# Designing a Minibinder Against a DUF1841 Family Protein: A Worked Example

Near the end of one helix of the target sits a methionine, long, flexible and nonpolar, with sulfur in its side chain. Around it lie leucines, isoleucines and a valine from neighbouring helical turns. Polar and charged residues border this greasy ground: glutamates, a glutamine, histidines and a lysine. A binder must therefore satisfy two kinds of chemistry at once.

The target is a bacterial DUF1841 family protein, and the sequence shown may be only one of its domains.

Target sequence: MHYDPFEVPDPKSWLALDEQERLDLTRDYHRRARIRVPNGAEELHALFHTVVETQIALGDATPAQRTAKRLMDEGLDRHEAIHAIGSVLAEHIHDLMTKPHPSGNRNPAYFAALENLTAESWRQSG

The binder is a minibinder of 92 residues, and two of its helices, helix 1 and helix 3, supply nearly all the positions examined here.

Starting binder sequence: SSIKEKIIKFIIQFLIFLIRAIMNPEDREILESALDRLERLKREVMEYIEEIEDDDDDDDDDDEEPIEFLEDFLGGIDGAIEWIEKLIEELD

Co-folded model of the target and the binder:
Amino acid sequence: MHYDPFEVPDPKSWLALDEQERLDLTRDYHRRARIRVPNGAEELHALFHTVVETQIALGDATPAQRTAKRLMDEGLDRHEAIHAIGSVLAEHIHDLMTKPHPSGNRNPAYFAALENLTAESWRQSG
Amino acid sequence: SSIKEKIIKFIIQFLIFLIRAIMNPEDREILESALDRLERLKREVMEYIEEIEDDDDDDDDDDEEPIEFLEDFLGGIDGAIEWIEKLIEELD
């Protein structure tokens, strides 16, 4: 299997891989594409690509697939859409680590943030 | 730079274990495994801080900045552990 963020991977094939195999594929893409990132940032980018692609492959279990489609309809390419979704996930993780929360399951907040994400808000935040 | 590489490895491990819990908030087996992994990671980070502090290298290479980051990171690991413990409690 070969990873290219501009093409949708086959969901069943992607989900059949284990996490390390997915991470290796996304890491190899970033190295082959000669994406220039700060020292260590390649691994972090690859990890977020892996997570977002896995959420998309799970279909309707999360808003990720429809959010990616909507962002592309709004003018982002697929690679940009993956990064935009990844930024929402990163903020969600930051909030989990730093804020007291009255309930354990915070997926509704993450899902709401995905539903509110737009190509415009992504471009302005970056 | 080898300190930075170690820190990055800790961050990647933390994110992998935390994201497993985020993706599977109703799967007790996955949540308990993520907790176990995070508790082990916490111990590894604490041991690494002791290694840096015990290094008698008098070279002033900014050891205190990495230690401050790692201590803040331990707080983040503790927050993730508490969050996952709450998820497990909510399963019953």

The methionine is Met97 of the target. All structures here are computed, and each verdict on binding reflects how a structure prediction model scores the interface of that mutant, not a laboratory measurement. Each mutant is compared with the template, the best design so far.

## 1. Phe14 to Tyr and Leu15 to Asp

Binding affinity following the replacement of Phe14 by Tyr and Leu15 by Asp, both in helix 1 of the binder, turns out lower in the prediction. The starting design has no confidently placed interface, and neither does this mutant, so there are no reliable contacts with which to explain the drop. Tyrosine adds a hydroxyl to an aromatic ring, while aspartate puts a negative charge where a nonpolar side chain was. The two effects cannot be separated here. The starting design remains the template.

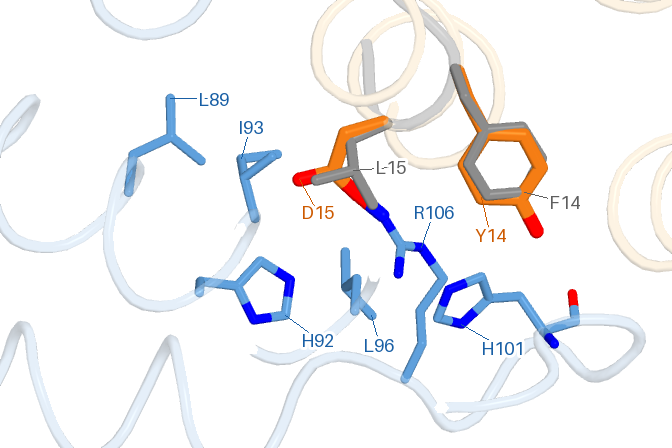
Binder replacements Phe14 to Tyr and Leu15 to Asp, old side chains gray and new ones orange, near target residues (blue) including Leu89, Ile93, Leu96 and His101. The close-ups each come from a single predicted structure, whose polar contacts are dashed; only those that persist from model to model count as bonds in the text.

## 2. Ile16 to Arg

The short version for Ile16 to Arg, in helix 1: likely better binding, as predicted by the model. The template offers no trustworthy contacts for Ile16. In the mutant, Arg16 forms a salt bridge with target Glu19 and a hydrogen bond to Gln20, and it also packs against Leu23 and Leu47. Arginine plausibly suits this spot because its positive charge answers Glu19 while its long carbon chain can lie along the leucines. This mutant becomes the template.

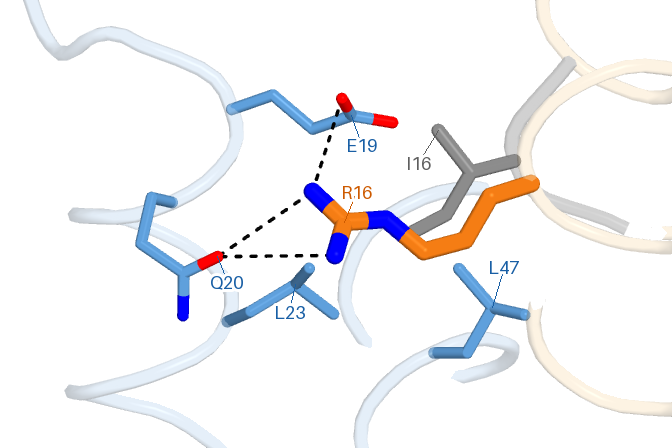
Binder replacement Ile16 to Arg, with target residues Glu19, Gln20, Leu23 and Leu47.

## 3. Gly75 to Thr and Lys86 to Asp

Affinity of the binder for the target following Gly75 to Thr and Lys86 to Asp, with the template as reference, is predicted to decrease. Both positions lie in helix 3. In the template, Gly75 makes only marginal contact with target Met97, whereas the side chain of Lys86 hydrogen-bonds to the backbone of His101 and packs against Ser103. Neither new residue has a confident placement. Losing the lysine's contacts may contribute, but the pair leaves the share of each replacement open. The template stays.

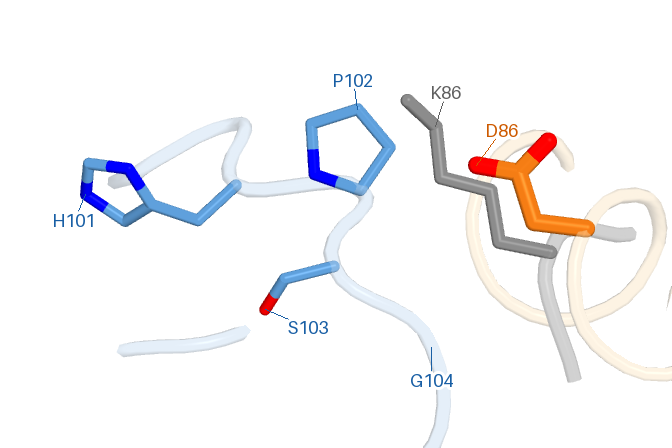
Binder replacement Lys86 to Asp, with target residues His101, Pro102, Ser103 and Gly104.

## 4. Lys86 to Asp

Relative to the template, the mutant with Lys86 to Asp alone is predicted to bind worse. The template is the same as before, so Lys86 again starts with its hydrogen bond to the backbone of target His101 and its packing on Ser103, and Asp86 again has no confident placement. Aspartate is shorter and oppositely charged, so it probably cannot stand in for the lysine. This replacement is thus unfavorable by itself in this template, though the effect of threonine at 75 remains unknown. The template is kept.

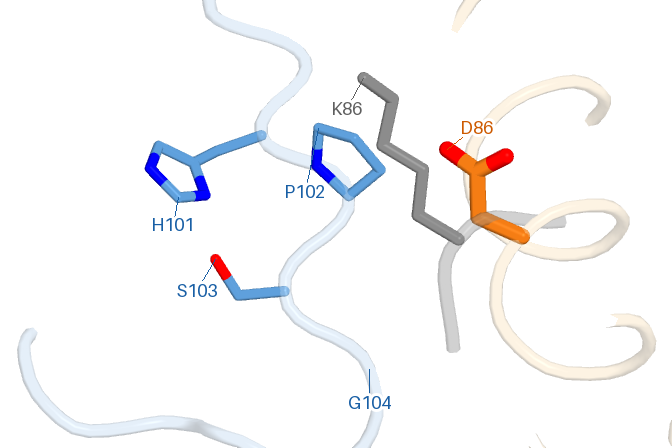
Binder replacement Lys86 to Asp on its own, with target residues His101, Pro102, Ser103 and Gly104.

## 5. Phe14 to Leu and Met23 to Thr

Binding affinity following Phe14 to Leu and Met23 to Thr, both in helix 1, turns out lower, as predicted by the model. At position 14, leucine keeps the packing against target Met97 that phenylalanine had. At position 23, methionine packs on Val51 and Thr54, while threonine holds no steady contact. The smaller, more polar threonine may give up nonpolar contact, but the loss of the aromatic ring at 14 could matter too. The template is unchanged.

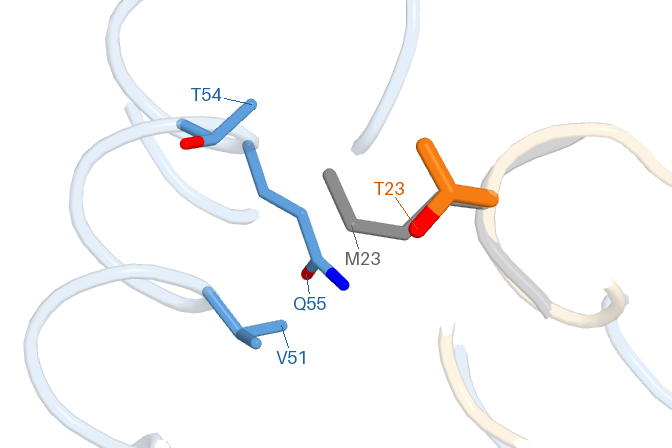
Binder replacement Met23 to Thr, with target residues Val51, Thr54 and Gln55.

## 6. Leu15 to Glu

The short version for Leu15 to Glu, in helix 1: binding is predicted to be far worse. Leu15 packs on target Leu47 and Ile93 in the template, and Glu15 has no confident placement at all. The likely reason is that a negative charge is poorly matched to a nonpolar surface. The template carries on unaltered.

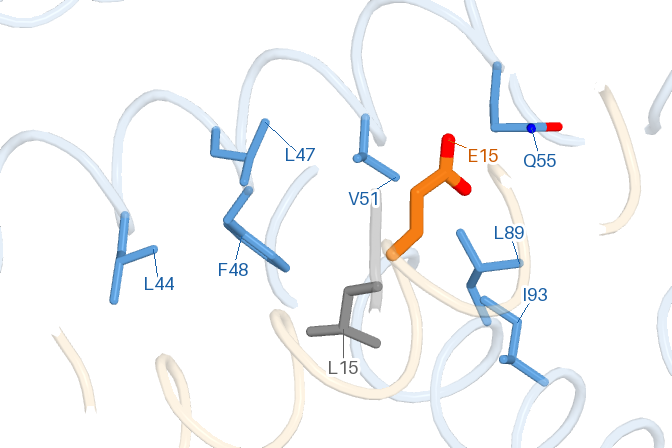
Binder replacement Leu15 to Glu, with surrounding target residues including Leu44, Leu47, Val51 and Ile93.

## 7. Ile11 to Phe and Gly79 to Ala

Affinity of the binder for the target following Ile11 to Phe in helix 1 and Gly79 to Ala in helix 3, with the template as reference, is predicted to increase. Ile11 has no steady target contact, while Phe11 packs against Met97. Gly79 only grazes Leu96, while Ala79 also packs against Met97, as does the unchanged Phe73. More nonpolar surface around the methionine plausibly helps, though the pair does not show which replacement matters more. The double mutant is the new template.

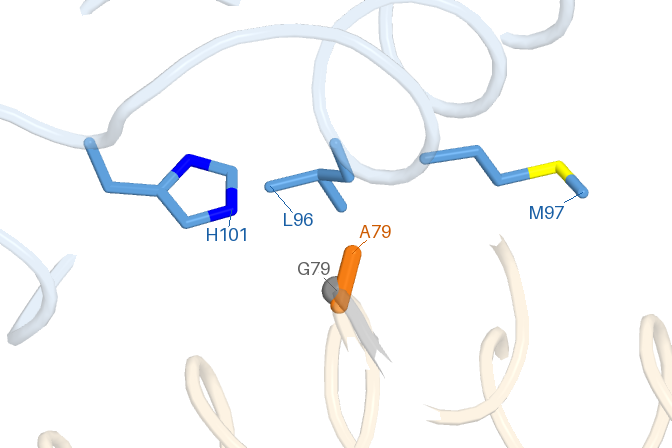
Binder replacement Gly79 to Ala, with target residues Leu96, Met97 and His101.

## 8. Glu82 to Lys

Relative to the template, the mutant with Glu82 to Lys, in helix 3, is predicted to bind worse. Neither the glutamate nor the lysine has a steady contact with the target. The one recorded change is elsewhere: binder Leu18 no longer packs on target Leu96. How a charge reversal at 82 would lead to that is not evident, so the result remains unexplained. The template holds.

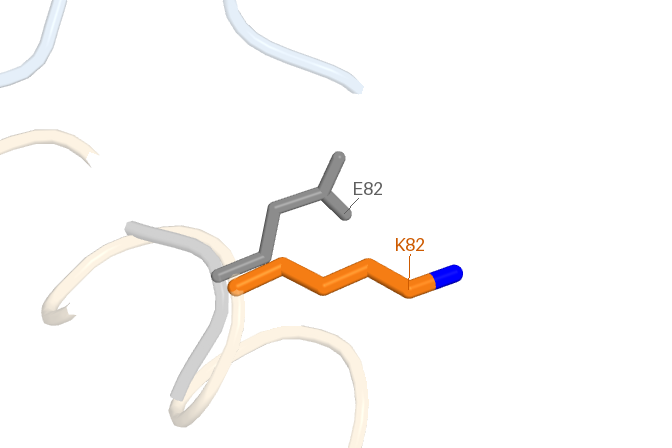
Binder replacement Glu82 to Lys, with no target residue close enough to be drawn.

## 9. Leu15 to Val and Met23 to Thr

Binding affinity following Leu15 to Val and Met23 to Thr, in helix 1, turns out much lower in the prediction. Val15 keeps the contact with target Leu47 but loses the one with Ile93. Met23 packs on Thr54 and Gln55, while Thr23 merely grazes Gln55 and Leu58. Nearby, Ile19 exchanges Leu47 for Leu89, and Phe11 gains Leu44. Valine's smaller side chain may fill the space at 15 less well, but the pair does not isolate that effect. The template does not change.

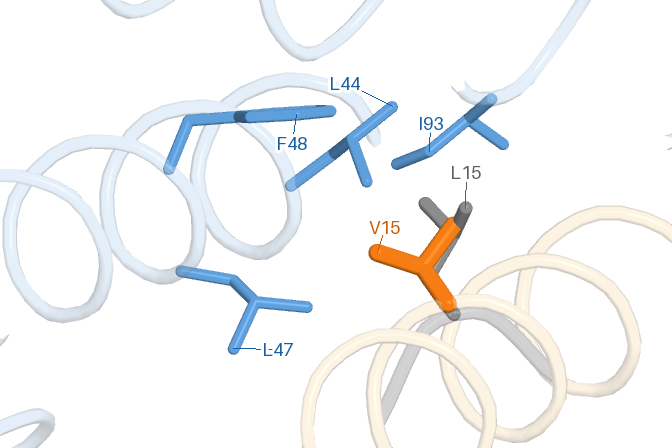
Binder replacement Leu15 to Val, with target residues Leu44, Leu47, Phe48 and Ile93.

## 10. Ile12 to Lys and Leu18 to Val

The short version for Ile12 to Lys and Leu18 to Val, again in helix 1: binding is expected to be far worse. Lys12 keeps the packing on target Glu43 and Leu44 and even adds a salt bridge with Glu43. Val18, however, loses the steady contacts that Leu18 makes with Ile93 and Leu96, and Arg16 loses its hydrogen bond to Gln20. The shorter valine may be the weak point, although the two replacements are not tested apart. The template remains in place.

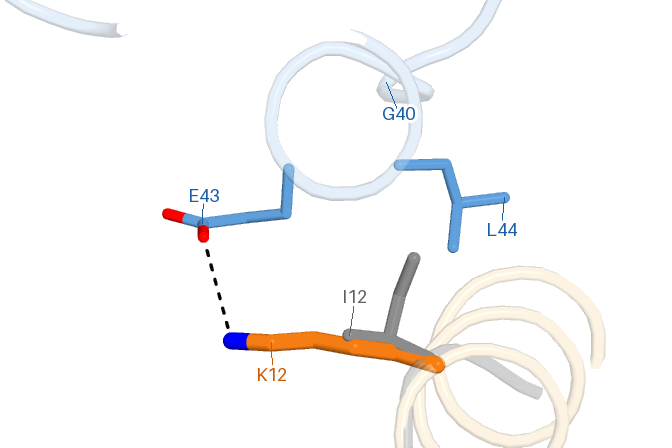
Binder replacement Ile12 to Lys, with target residues Gly40, Glu43 and Leu44.

## 11. Ala79 to Asn and Glu90 to Asp

Affinity of the binder for the target following Ala79 to Asn and Glu90 to Asp, both in helix 3, with the template as reference, is expected to increase. Asn79 keeps the packing on target Met97 and adds a side-chain hydrogen bond to that residue's backbone. Residue 90 goes from marginal contact to none that is steady, and Trp83 loses a hydrogen bond to the backbone of Gly104. The polar asparagine plausibly accounts for the gain, but Glu90 to Asp is not tested separately. This pair enters the template.

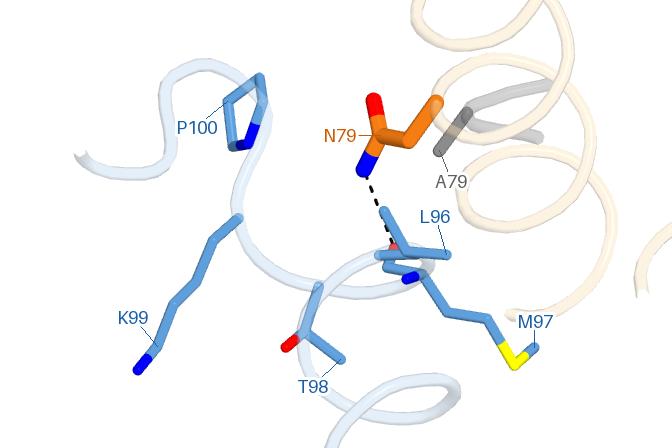
Binder replacement Ala79 to Asn, with target residues including Leu96, Met97, Thr98 and Lys99.

## 12. Leu15 to Lys and Ile19 to Val

Relative to the template, the mutant with Leu15 to Lys and Ile19 to Val, in helix 1, is predicted to bind far worse. Leu15 packs on target Leu47 and Ile93, and Ile19 on Val51 and Ile93. Neither replacement has a confident placement. A positive charge at 15 is probably unwelcome among these nonpolar side chains, though the part played by valine at 19 cannot be judged. The template is retained.

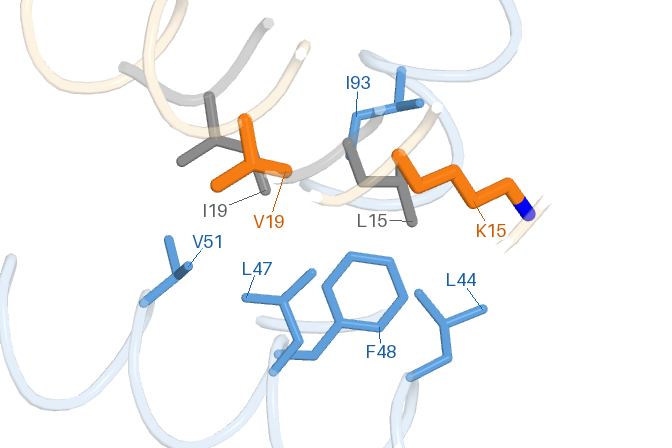
Binder replacements Leu15 to Lys and Ile19 to Val, with target residues Leu44, Leu47, Phe48, Val51 and Ile93.

## 13. Met23 to Thr

Binding affinity following Met23 to Thr alone turns out higher in the prediction. Met23 packs on target Thr54, while Thr23 packs on Gln55 and hydrogen-bonds to it. Ile22 gains packing on His92 and Tyr110 but gives up a backbone hydrogen bond to Asn107, and Pro25 gains Phe111. Threonine's hydroxyl plausibly suits the polar glutamine. The earlier mutants with this replacement each carried a second change and started from other templates, so they do not contradict the result. Thr23 joins the template.

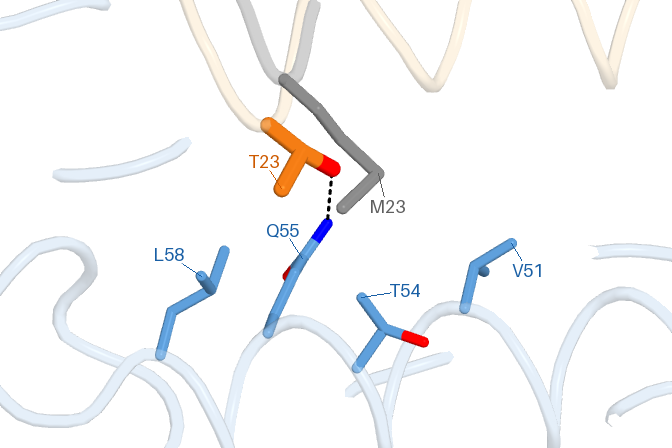
Binder replacement Met23 to Thr, with target residues Val51, Thr54, Gln55 and Leu58.

## 14. Asp62 to Glu

The short version for Asp62 to Glu, in helix 3: no real change in binding is predicted. Neither residue makes steady contact with the target, and both carry a negative charge, so a neutral result is unsurprising. The template is not updated.

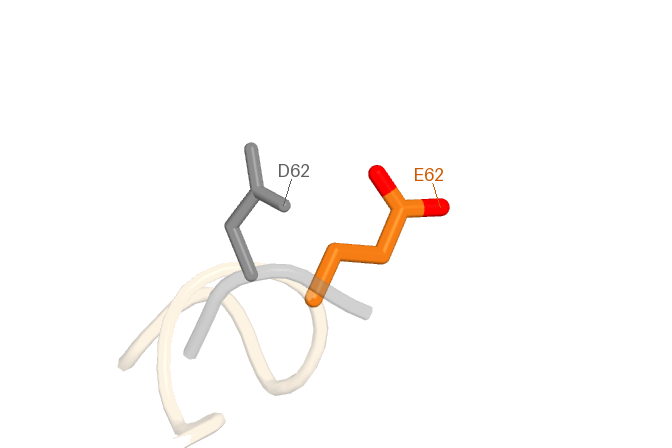
Binder replacement Asp62 to Glu, with no target residue close enough to be drawn.

## 15. Leu18 to Tyr and Thr23 to Ile

Affinity of the binder for the target following Leu18 to Tyr and Thr23 to Ile, both in helix 1, with the template as reference, is predicted to decrease sharply. Tyr18 keeps the packing on target Ile93 and Leu96 and adds a hydrogen bond to His92. Ile23 packs on Gln55 and Leu58 but loses the hydrogen bond to Gln55. Contacts by Ile12, Arg16 and Ile19 with Leu44, Leu47 and Ile93, respectively, also disappear. Tyrosine's bulk may disturb these neighbours, but the pair leaves this uncertain. The template stands.

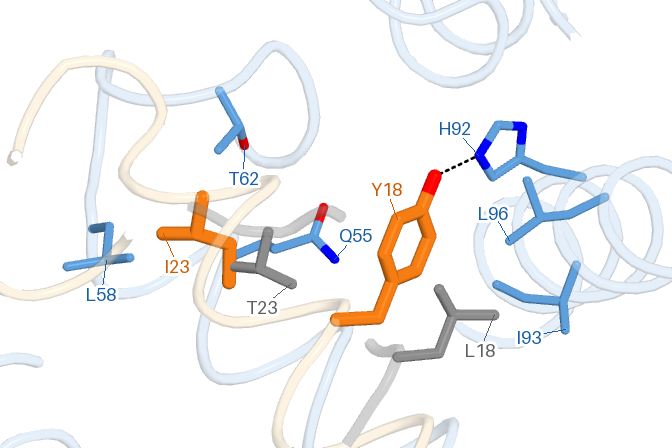
Binder replacements Leu18 to Tyr and Thr23 to Ile, with target residues including Gln55, Leu58, His92 and Leu96.

## 16. Asn24 to Tyr and Trp83 to Phe

Relative to the template, the mutant with Asn24 to Tyr, in a loop, and Trp83 to Phe, in helix 3, is predicted to bind about the same. Tyr24 packs on target Leu58, which Asn24 only brushes, and Phe83 keeps the tryptophan's packing on Leu96. Retaining an aromatic ring at 83 may be enough to preserve that contact. The template is left as it is.

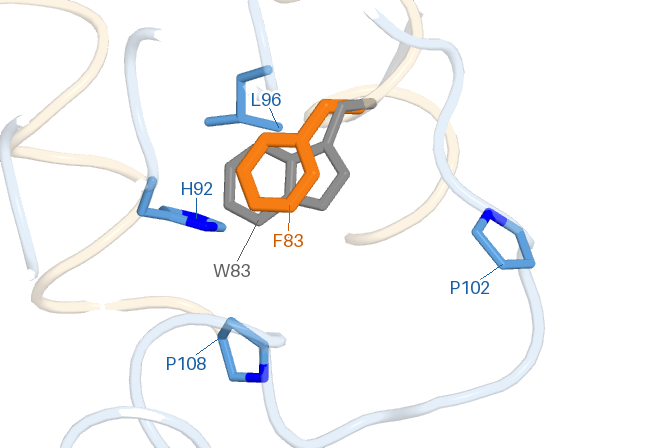
Binder replacement Trp83 to Phe, with target residues His92, Leu96, Pro102 and Pro108.

## 17. Gly76 to Asn and Trp83 to Phe

Binding affinity following Gly76 to Asn and Trp83 to Phe, both in helix 3, turns out lower in the prediction. Asn76 packs on target Met97 and hydrogen-bonds to its backbone, and Phe83 adds Arg106 and Asn107 to its contact with Leu96. Yet Phe73 loses its packing on Met97. The larger side chain at 76 may displace Phe73, although this pair alone does not prove it. The template persists.

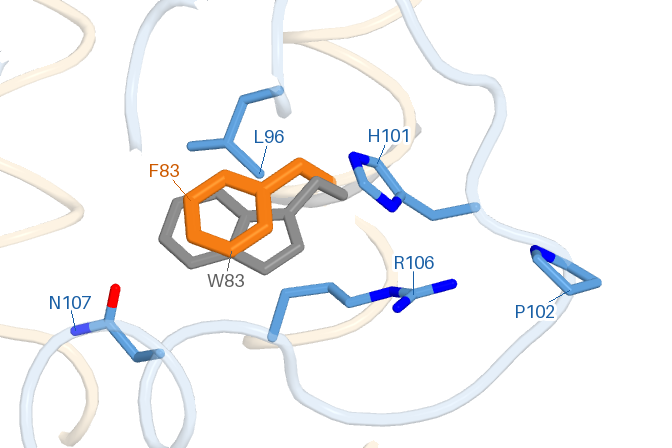
Binder replacement Trp83 to Phe, with target residues including Leu96, His101, Arg106 and Asn107.

## 18. Lys86 to Asp

The short version for Lys86 to Asp, now in a later template: binding is predicted to stay about the same. Here Lys86 only grazes target His101 and Pro102, whereas Asp86 packs on His101 and hydrogen-bonds to it. The lysine no longer has its earlier hydrogen bond to lose, which may be why the same replacement is now tolerated. The template is not replaced.

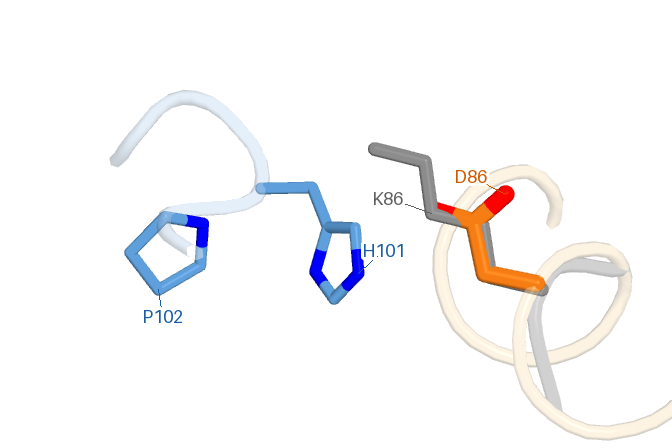
Binder replacement Lys86 to Asp, with target residues His101 and Pro102.

## 19. Gly76 to Met

Affinity of the binder for the target following Gly76 to Met, in helix 3, with the template as reference, is predicted to decrease sharply. Met76 packs on target Met97, which Gly76 barely reaches, but Phe73 again loses its place there. A bulky side chain at 76 plausibly competes with the phenylalanine. New contacts with Asn107, from Ile22's backbone and from Pro25, do not offset the predicted loss. The template is kept.

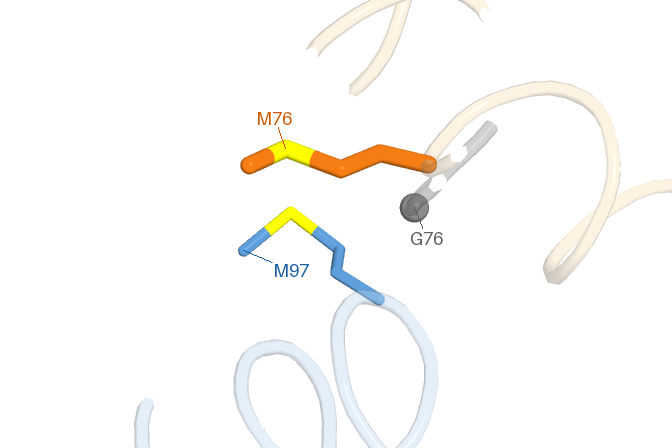
Binder replacement Gly76 to Met, with target residue Met97.

## The final design

The best design is the template established by Met23 to Thr. It combines Phe11, Arg16, Thr23, Asn79 and Asp90, and it is predicted to bind far better than the starting design, with a confidently modelled interface.

Final binder sequence: SSIKEKIIKFFIQFLRFLIRAITNPEDREILESALDRLERLKREVMEYIEEIEDDDDDDDDDDEEPIEFLEDFLGGIDNAIEWIEKLIEDLD

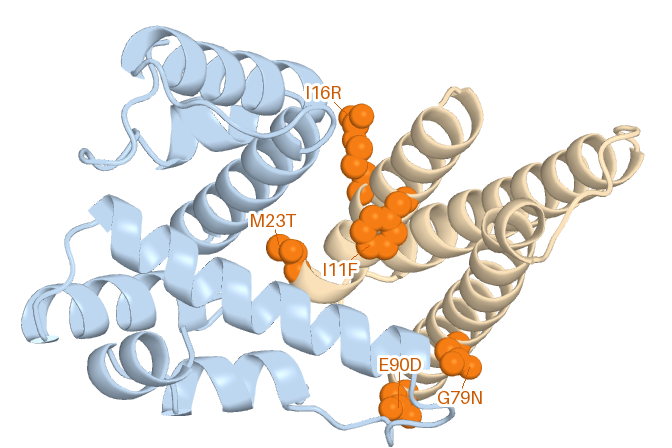
The whole final complex, target pale blue and binder pale orange, with the side chains that differ from the start as orange spheres.

## What this target wants from a binder

The predictions favor a nonpolar face on helix 1. Ile12, Leu15, Leu18, Ile19 and Ile22 cover a strip of the target that includes Leu44, Leu47, Val51, Ile93 and Leu96. Position 15 gives the clearest warning: glutamate alone is predicted to be far worse, and aspartate, lysine and valine all appear in losing pairs. Leucine also looks the safest choice at 18, though valine and tyrosine were tried only alongside other changes.

Around Met97, the predictions favor aromatic side chains at 11, 14 and 73, with asparagine at 79 to pack on the methionine and hydrogen-bond to its backbone. Position 76 is best left as glycine: methionine there is predicted to be costly, and asparagine appears in a losing pair. An aromatic residue suits 83, where phenylalanine seems tolerated in one pair.

At the polar edge, arginine at 16 can pair with Glu19, as Arg20 also does in the final model, and threonine at 23 can meet Gln55. Position 86 depends on its context, and lysine at 82 is best avoided, for reasons the contacts do not reveal. The broader lesson is that a new contact is not automatically a gain: it must suit its surroundings without costing the contacts next to it.